A site made of helix faces, adjoining strands and short loops poses a mixed chemical problem: a binder must cover nonpolar surface while accommodating the charged and hydroxyl-bearing side chains scattered through it. Here the site belongs to an acetyltransferase from Bradyrhizobium, and its partner is a 66-residue minibinder. All structures and effects on binding are a computer model's presumably reasonable guesses, not measurements.

Target sequence: MVTTREVSLDDAGTVTKMVAALLAELRAGHTQPVLDEQLVADLLAMNERVSGFLAFSEECPVGIIMLSESAALFARGTYGIITELYVVPDQRSSGVAMRLIRAAVGLGTTKGWGQLEVGAPNQPMWSRSPNSALYLKAGFAEIGPRLKLPLHDLASRRAQACPPAPSQLDPRRRRAHRGSVPNSSAAKFA

Starting binder: MKTEMTPEEVAKYLRENNMVRESLEESTEDYVPFLFRNKDAPDGSKVLIKIVFDDDGEMTPYLAKL

Folding the sequences together gives this model.
């Protein structure tokens, strides 16, 4: 029997392990950033902006959804963003991800969110991914691509002073350094 | 005693009554619970919002005063 409950500060260790596993899968075979448990605790302490749910099977953590609250004029108020969604490999295709999404929808309802967003991978990969089928079943609709500008490199770009043509729009550079964009790996929660 | 609400009515009720979310009970297959109390009356009555999803994925919030 799968249950869900909201993440608290006491969950920082479990959150770190679950998110690190997700990031390792997204980076398959590449070096990945270290995810520090103190950093996780600091983010969890932002109670108004950061929320999440853990899923459990027989008291064992089997999945996580992390959420960020934003505010925007286009949303006429506040709205939610799914920043991470992960299910351990042996619990995939058992409804855990949908249970986590439903918990997030419920939270957004109590907070008055006008919408819930999630970042999708590149369009060709998105349309063929089992992850897209899950989000579409939950009622999500595509709204377009996301773009990233790494701010720590901005001074280096100006020093080069010669902006090249379209090659700077490489879709692979859309990966978020903040870990806010879910990967479309089917083995993660479909 | 529980009352069916719309999502908009839930958000309005919680805002107008100055409600603060507390630690959640675990969800079941049938619903996702959210526990609230009045911010200014910590010993006062609590409110449980249950979010129920049907087979088609449509949600219905319910409010129960505790």
């Amino acid at each position: 029997m799968v249950t869900t409950r909201e993440v608290s500060l006491d969950d920082a260790g479990t959150v770190t392990k679950m998110v690190a596993a997700l990031l390792a899968e997204l980076r398959a075979g590449h070096t990945q950033p270290v995810l520090d448990e103190q950093l996780v605790a600091d983010l969890l302490a932002m109670n108004e902006r950061v929320s999440g749910f853990l899923a459990f099977s027989e008291e064992c953590p089997v999945g996580i959804i992390m959420l960020s609250e934003s505010a925007a004029l286009f949303a006429r108020g506040t709205y939610g963003i799914i920043t991470e969604l992960y299910v351990v490999p042996d619990q995939r295709s058992s409804g855990v991800a949908m249970r986590l999404i439903r918990a997030a929808v419920g939270l957004g309802t109590t907070k008055g969110w006008g919408q819930l967003e999630v970042g999708a991978p590149n369009q060709p990969m998105w349309s063929r991914s089992p992850n897209s089928a899950l989000y579409l079943k939950a009622g999500f609709a595509e709204i377009g691509p996301r773009l990233k500008l790494p701010l720590h490199d901005l001074a280096s770009r100006r020093a080069q002073a010669c902006p090249p043509a379209p090659s700077q729009l490489d879709p692979r550079r859309r990966r978020a350094h903040r870990g806010s964009v879910p990967n479309s790996s089917a083995a993660k929660f479909a | 005693m529980k009352t069916e609400m719309t999502p908009e009515e839930v958000a309005k009720y919680l805002r107008e009554n100055n409600m603060v979310r507390e630690s959640l009970e675990e969800s079941t297959e049938d619903y996702v619970p959210f526990l609230f109390r009045n911010k200014d009356a910590p010993d006062g009555s609590k409110v449980l919002i249950k979010i129920v999803f049907d087979d088609d994925g449509e949600m219905t919030p319910y409010l129960a005063k505790l």

Each mutant is made from, and compared with, the reference: the best design so far, initially the starting binder. Substitutions always belong to the binder.

## Mutant 1

Ala11 in helix 1 grazes target Thr109 and Gly112, while Leu24 in strand 1 grazes target Glu6. A11L+L24I: keep or toss, binding-wise?

Prediction: Toss; modelled binding worsens. Leu11 rests against target Thr110 and Gly112, Ile24 only brushes target Arg5, and binder Ser27 loses its side-chain hydrogen bonds. These shifts do not single out a cause.

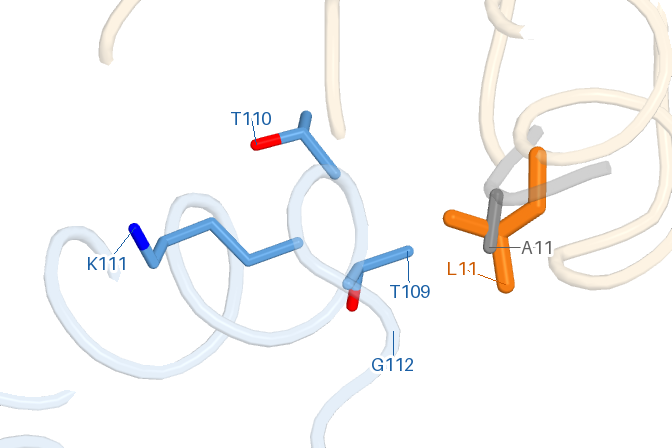
A11L beside target Thr109 to Gly112, with the old side chain gray, the new one orange and target residues blue. The close-ups each come from a single predicted structure, whose polar contacts are dashed; a bond that most other predictions lack is treated as absent in the text.

## Mutant 2

In strand 1, Met19 has no lasting target contact, while Ser27 hydrogen-bonds to target Thr4 and Arg99. If the reference acquires M19Y+S27A, which way would binding move?

Prediction: Upward, most likely, and this becomes the reference. Tyr19 stays off the target, and Ala27 gives up the Thr4 bonds but hydrogen-bonds through its backbone to target Arg99. The serine hydroxyl seems dispensable, although neither substitution can be credited alone.

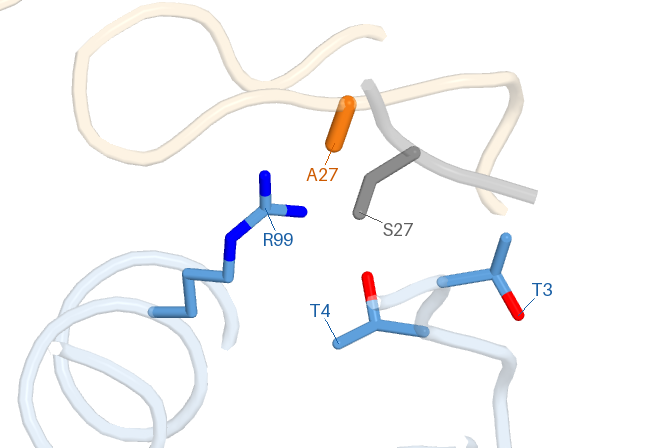
S27A with target Thr3, Thr4 and Arg99.

## Mutant 3

Ala11 skims target Thr109 to Gly112, loop residue Glu29 contacts target Met98 and Arg102, and Phe34 in strand 2 covers target Phe53, Gly106 and Leu107. How does A11H+E29L+F34H fare against the reference?

Prediction: It fares far worse. His11 meets target Lys111 and Gly112, Leu29 shifts to target Met1, Thr3 and Arg99, and His34 trades target Gly106 for Thr110. A polar imidazole may suit this largely nonpolar patch poorly, though the shifted loop could also matter.

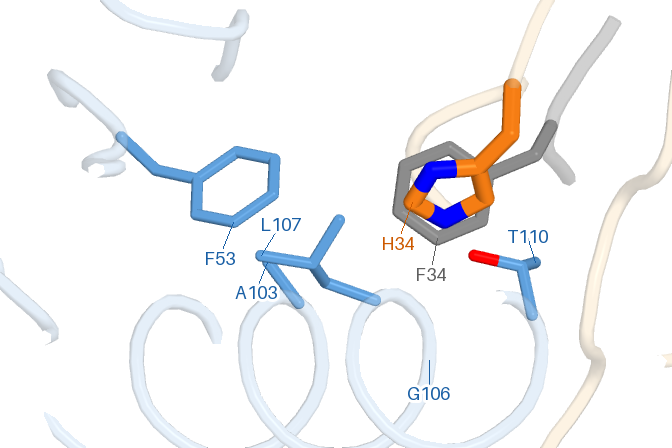
F34H with target Phe53, Gly106, Leu107 and Thr110.

## Mutant 4

Ala11 lies at the edge of the interface, and the Ala27 backbone bonds to target Arg99. A11Q+A27D: keep or toss?

Prediction: Toss; computed binding worsens greatly. Gln11 hydrogen-bonds to the backbone of target Thr109, but Asp27 loses the Arg99 bond and lies against target Thr3. A carboxylate may fit badly where the binder strand runs close to the target.

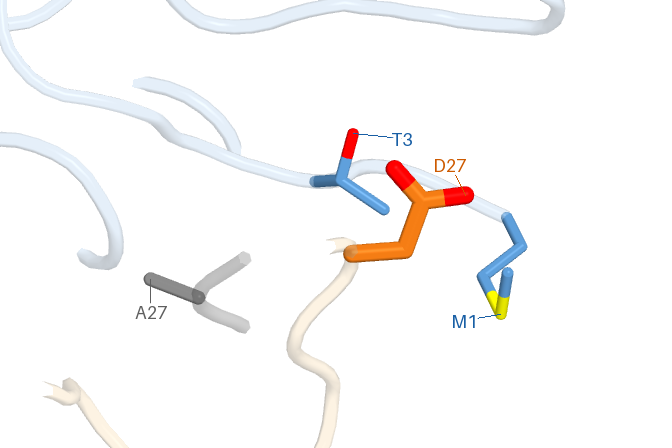
A27D with target Met1 and Thr3, the old binder superimposed on the new pose.

## Mutant 5

Arg21 in strand 1 forms a salt bridge with target Glu6 and touches Leu107, but lies near the target's positive Lys111. Lys50 and Ala64, in strands 3 and 4, lack stable target contacts. Where would R21K+K50H+A64E move binding?

Prediction: Upward, most likely; all three carry forward. Lys21 keeps the salt bridge and the Leu107 contact without the close approach to Lys111. Reduced repulsion is a plausible reason, though the other substitutions may contribute.

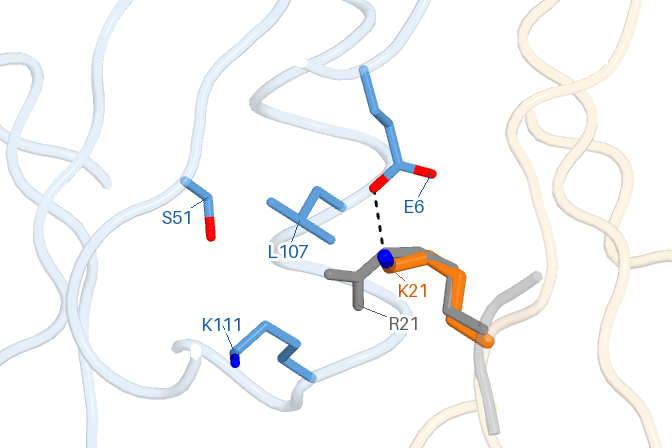
R21K with target Glu6, Leu107 and Lys111.

## Mutant 6

Glu29 leans on target Met98 and Arg99, its backbone bonded to Arg102, while Phe36 in strand 2 covers target Thr110. How does E29Y+F36I compare with the reference?

Prediction: It fares worse. Tyr29 keeps the backbone bond and touches target Gly95, Met98 and Arg102, and Ile36 still reaches Thr110. Removing a negative charge near the target's arginines, or the broad ring over Thr110, may be the cost.

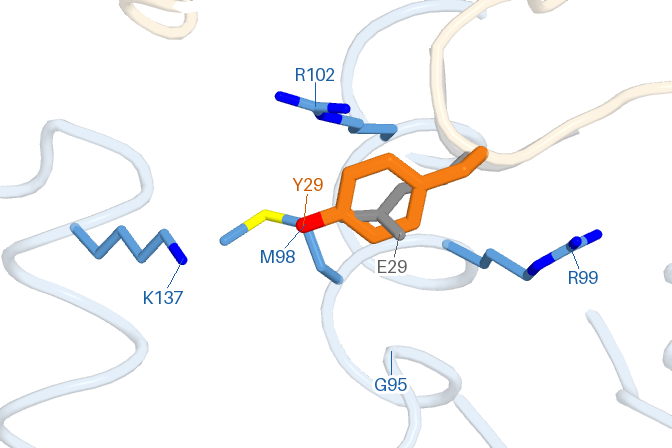
E29Y with target Gly95, Met98, Arg99 and Arg102.

## Mutant 7

Glu22 in strand 1 stays off the target. Leu24 contacts target Thr4 and Phe53, with a backbone bond to Glu6, and Ile51 in strand 3 sits on target Gly106 and Thr109. E22L+L24E+I51Y: keep or toss?

Prediction: Toss; expected binding weakens. Leu22 finds no partner, and Tyr51 adds hydrogen bonds to target Gly106 and Thr110. Glu24, however, brings its negative charge close to target Glu6, which may outweigh those bonds.

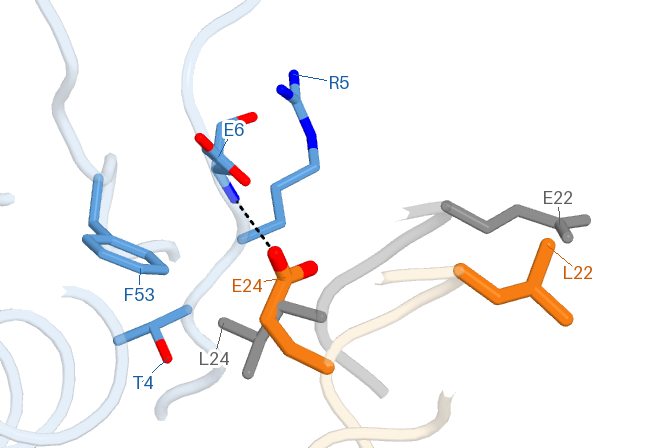
L24E+E22L with target Thr4, Arg5, Glu6 and Phe53.

## Mutant 8

Ala11 grazes target Thr109 to Gly112, Glu29 contacts target Met98, Arg99 and Arg102, and binder Phe53 in strand 3 rests on target Arg102 and Val105. Given A11M+E29R+F53I, which direction would binding take?

Prediction: Sharply downward, most likely. The binder cannot be placed reliably, so its new contacts are unknown. Putting arginine near the target's arginines and removing an aromatic ring are both plausible liabilities.

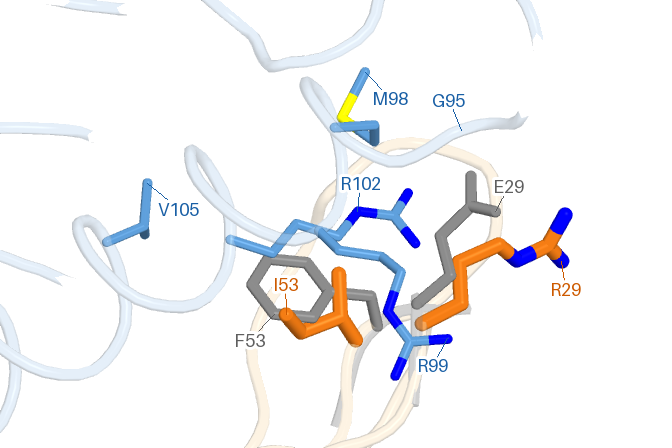
E29R+F53I with target Met98, Arg99, Arg102 and Val105.

## Mutant 9

Lys21 pairs with target Glu6, Glu29 lies against target Met98 and Arg99, and Phe36 covers target Thr110. How does K21I+E29D+F36Y fare?

Prediction: Far worse than the reference. Asp29 gains a salt bridge to Arg99 and Tyr36 a hydrogen bond to Thr110, but Ile21 hardly reaches target Glu6 or Leu107. The new polar contacts may not repay the loss of lysine's charge pairing and packing.

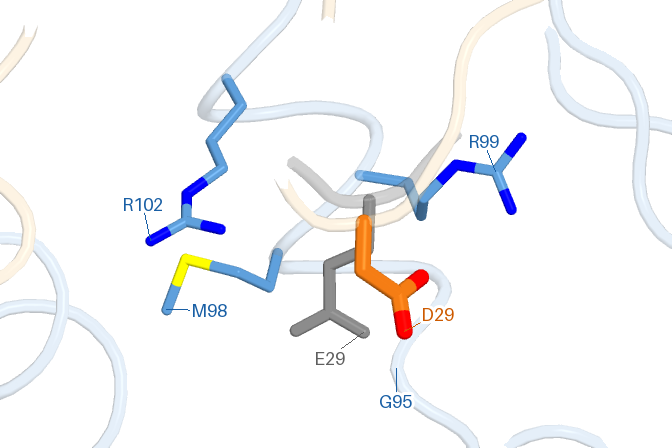
E29D with target Met98, Arg99 and Arg102.

## Mutant 10

Leu24 nestles against target Thr4 and Phe53, and loop residue Thr28 brushes target Arg99. L24F+T28R: keep or toss?

Prediction: Toss; modelled binding declines. Phe24 spreads onto target Arg5, Glu6 and Ala103 as well, Arg28 only brushes Arg99, and binder Glu29 leaves target Met98. The larger ring may disturb the fit, or the added positive charge may be unwelcome beside Arg99.

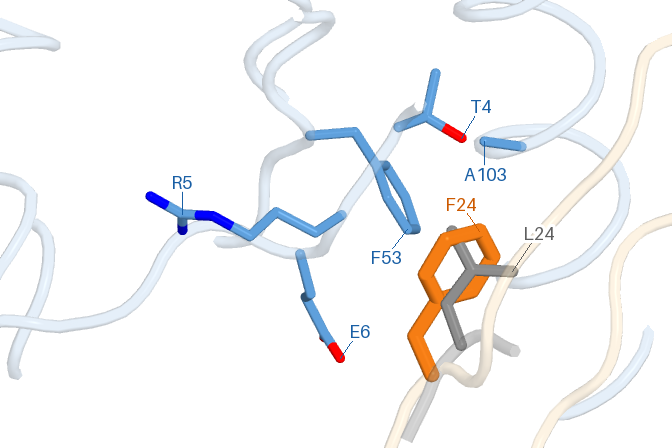
L24F with target Thr4, Arg5, Glu6, Phe53 and Ala103.

## Mutant 11

Glu29 contacts target Met98, Arg99 and Arg102, Phe34 covers target Phe53, Gly106 and Leu107, and binder Phe53 meets target Arg102 and Val105. Which way would E29D+F34H+F53L send binding?

Prediction: Steeply downward, most likely. No dependable arrangement of the complex emerges, so contacts cannot explain the drop. Both His34 mutants do badly, as do both Asp29 mutants, which casts suspicion on each residue without isolating either.

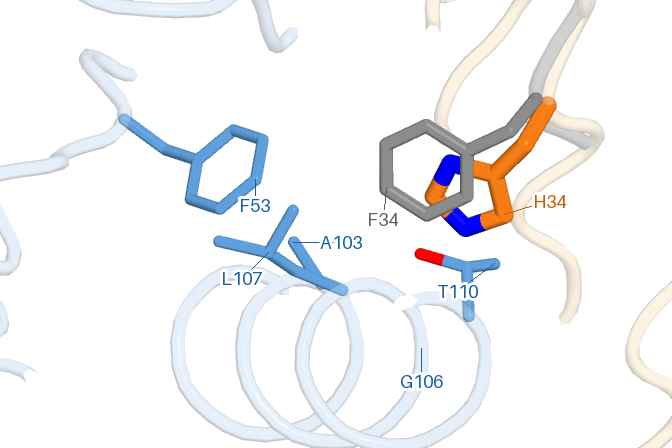
F34H with target Phe53, Gly106 and Leu107, the mutant superimposed on the earlier design's pose.

## Mutant 12

Pro7 in helix 1 grazes target Thr109, Ile51 sits on target Gly106 and Thr109, and binder Phe53 on target Arg102 and Val105. How does P7F+I51Q+F53Y fare?

Prediction: Worse than the reference. Phe7 settles on Thr109. Gln51 hydrogen-bonds to the Gly106 backbone but loses Thr109, and Tyr53 loses Val105. Polar groups seem a poor exchange for nonpolar packing along this target helix.

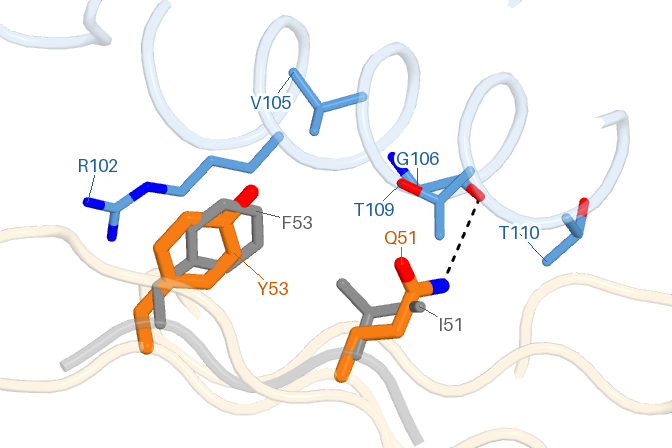
I51Q+F53Y with target Arg102, Val105, Gly106 and Thr109.

## Mutant 13

Val32 in strand 2 touches target Arg102 and Ala103, Ile51 spans target Gly106 and Thr109, and Pro61 in strand 4 skims that threonine. V32I+I51V+P61A: keep or toss?

Prediction: Toss; computed binding falls a long way. Ile32 keeps the same partners, while Val51 and Ala61 both lose touch with Thr109. Thinner packing there may contribute, but such modest contact changes do not fully explain the drop.

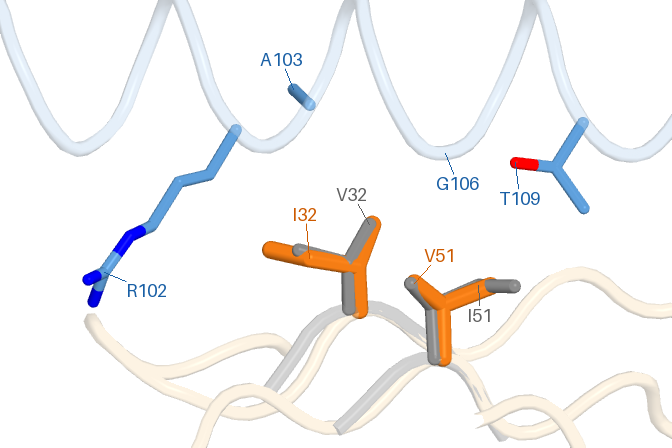
V32I+I51V with target Arg102, Ala103, Gly106 and Thr109.

## Mutant 14

Leu14 in helix 1 rests on target Thr110, Lys21 engages target Glu6 and Leu107, and Leu24 contacts target Thr4, Glu6 and Phe53. If the reference acquires L14F+K21R+L24Q, where would binding go?

Prediction: Far downward, most likely. Phe14 only grazes Thr110, Gln24 has no lasting contact, and Arg21 keeps the salt bridge but again approaches target Lys111. Lost leucine packing and renewed repulsion probably add up.

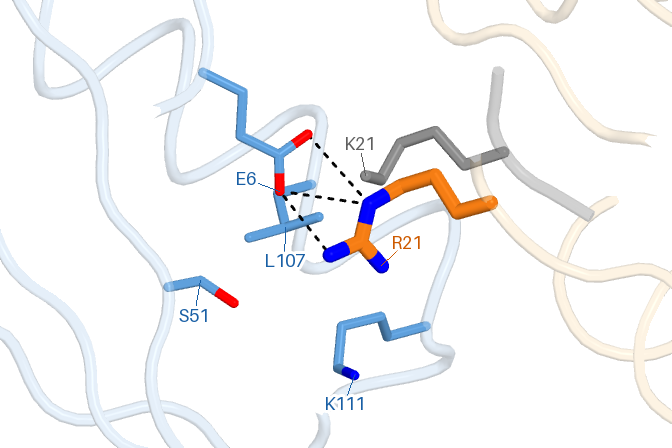
K21R with target Glu6, Leu107 and Lys111.

## Mutant 15

Pro33 in strand 2, Asp56 in a loop and Glu58 in strand 4 all lack stable target contacts. How does P33I+D56E+E58K fare?

Prediction: It fares better and becomes the reference. Of the new residues, only Glu56 reaches the target, brushing Lys137, Ala138 and Gly139. Binder Val10 gains contact with target Thr109 and Thr110, and binder Ala27 with target Thr4, while binder Val32 leaves target Ala103. The benefit may be indirect, since isoleucine generally suits a strand better than proline.

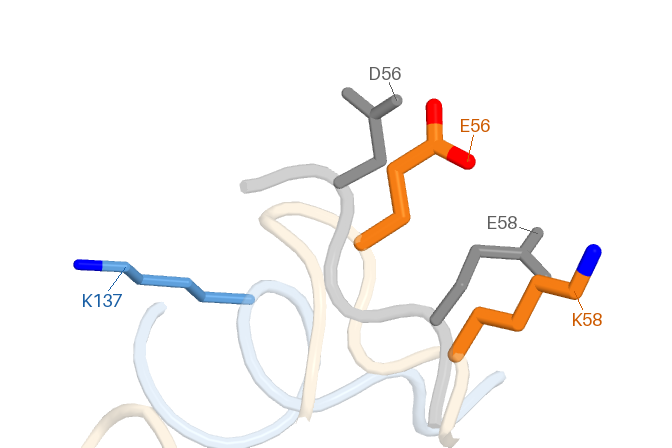
D56E+E58K with target Lys137, the old binder superimposed on the new pose.

## Mutant 16

Val10 in helix 1 touches target Thr109 and Thr110, Phe34 covers target Phe53, Gly106 and Leu107, and Asp54 in strand 3 grazes target Arg102. V10T+F34L+D54E: keep or toss?

Prediction: Either. Modelled binding is about the same, and the reference stays. Thr10 only brushes Thr110, Leu34 retains just Gly106, and Glu54 has no stable contact. New packing of binder Ile49 against target Thr110 may compensate.

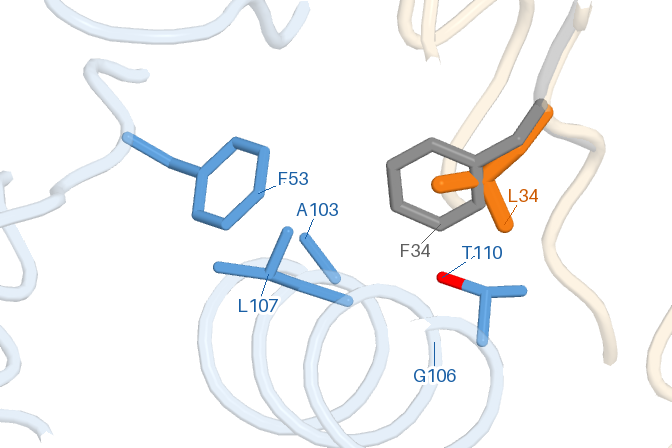
F34L with target Phe53, Gly106, Leu107 and Thr110.

## What the predictions favor

The best design combines M19Y+S27A, R21K+K50H+A64E and P33I+D56E+E58K. It is predicted to bind far better than the start, with a confidently modelled interface.

Final binder: MKTEMTPEEVAKYLRENNYVKESLEEATEDYVIFLFRNKDAPDGSKVLIHIVFDDEGKMTPYLEKL

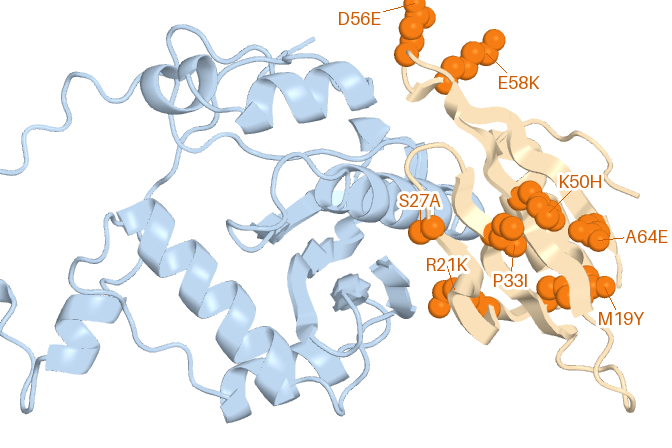
The final complex, target pale blue and binder pale orange, with side chains that differ from the start as orange spheres.

The predictions favor a nonpolar face over the target helix from Arg102 to Thr110. Binder Val32, Phe34, Phe36, Ile51, Phe53 and Met59 supply it from the strands, joined by Val10 and Leu14 from the helix. Leucine appears tolerable at position 34.

Around that face, they favor binder Lys21 paired with target Glu6, Leu24 against target Thr4 and Phe53, and a small Ala27 and an acidic Glu29 whose backbones bond to target Arg99 and Arg102, respectively.

They argue against like charges near target Glu6, Arg99, Arg102 or Lys111, polar replacements at binder positions 24, 34 and 51, and giving up packing to gain hydrogen bonds. Because every mutant combines substitutions, each preference remains an inference.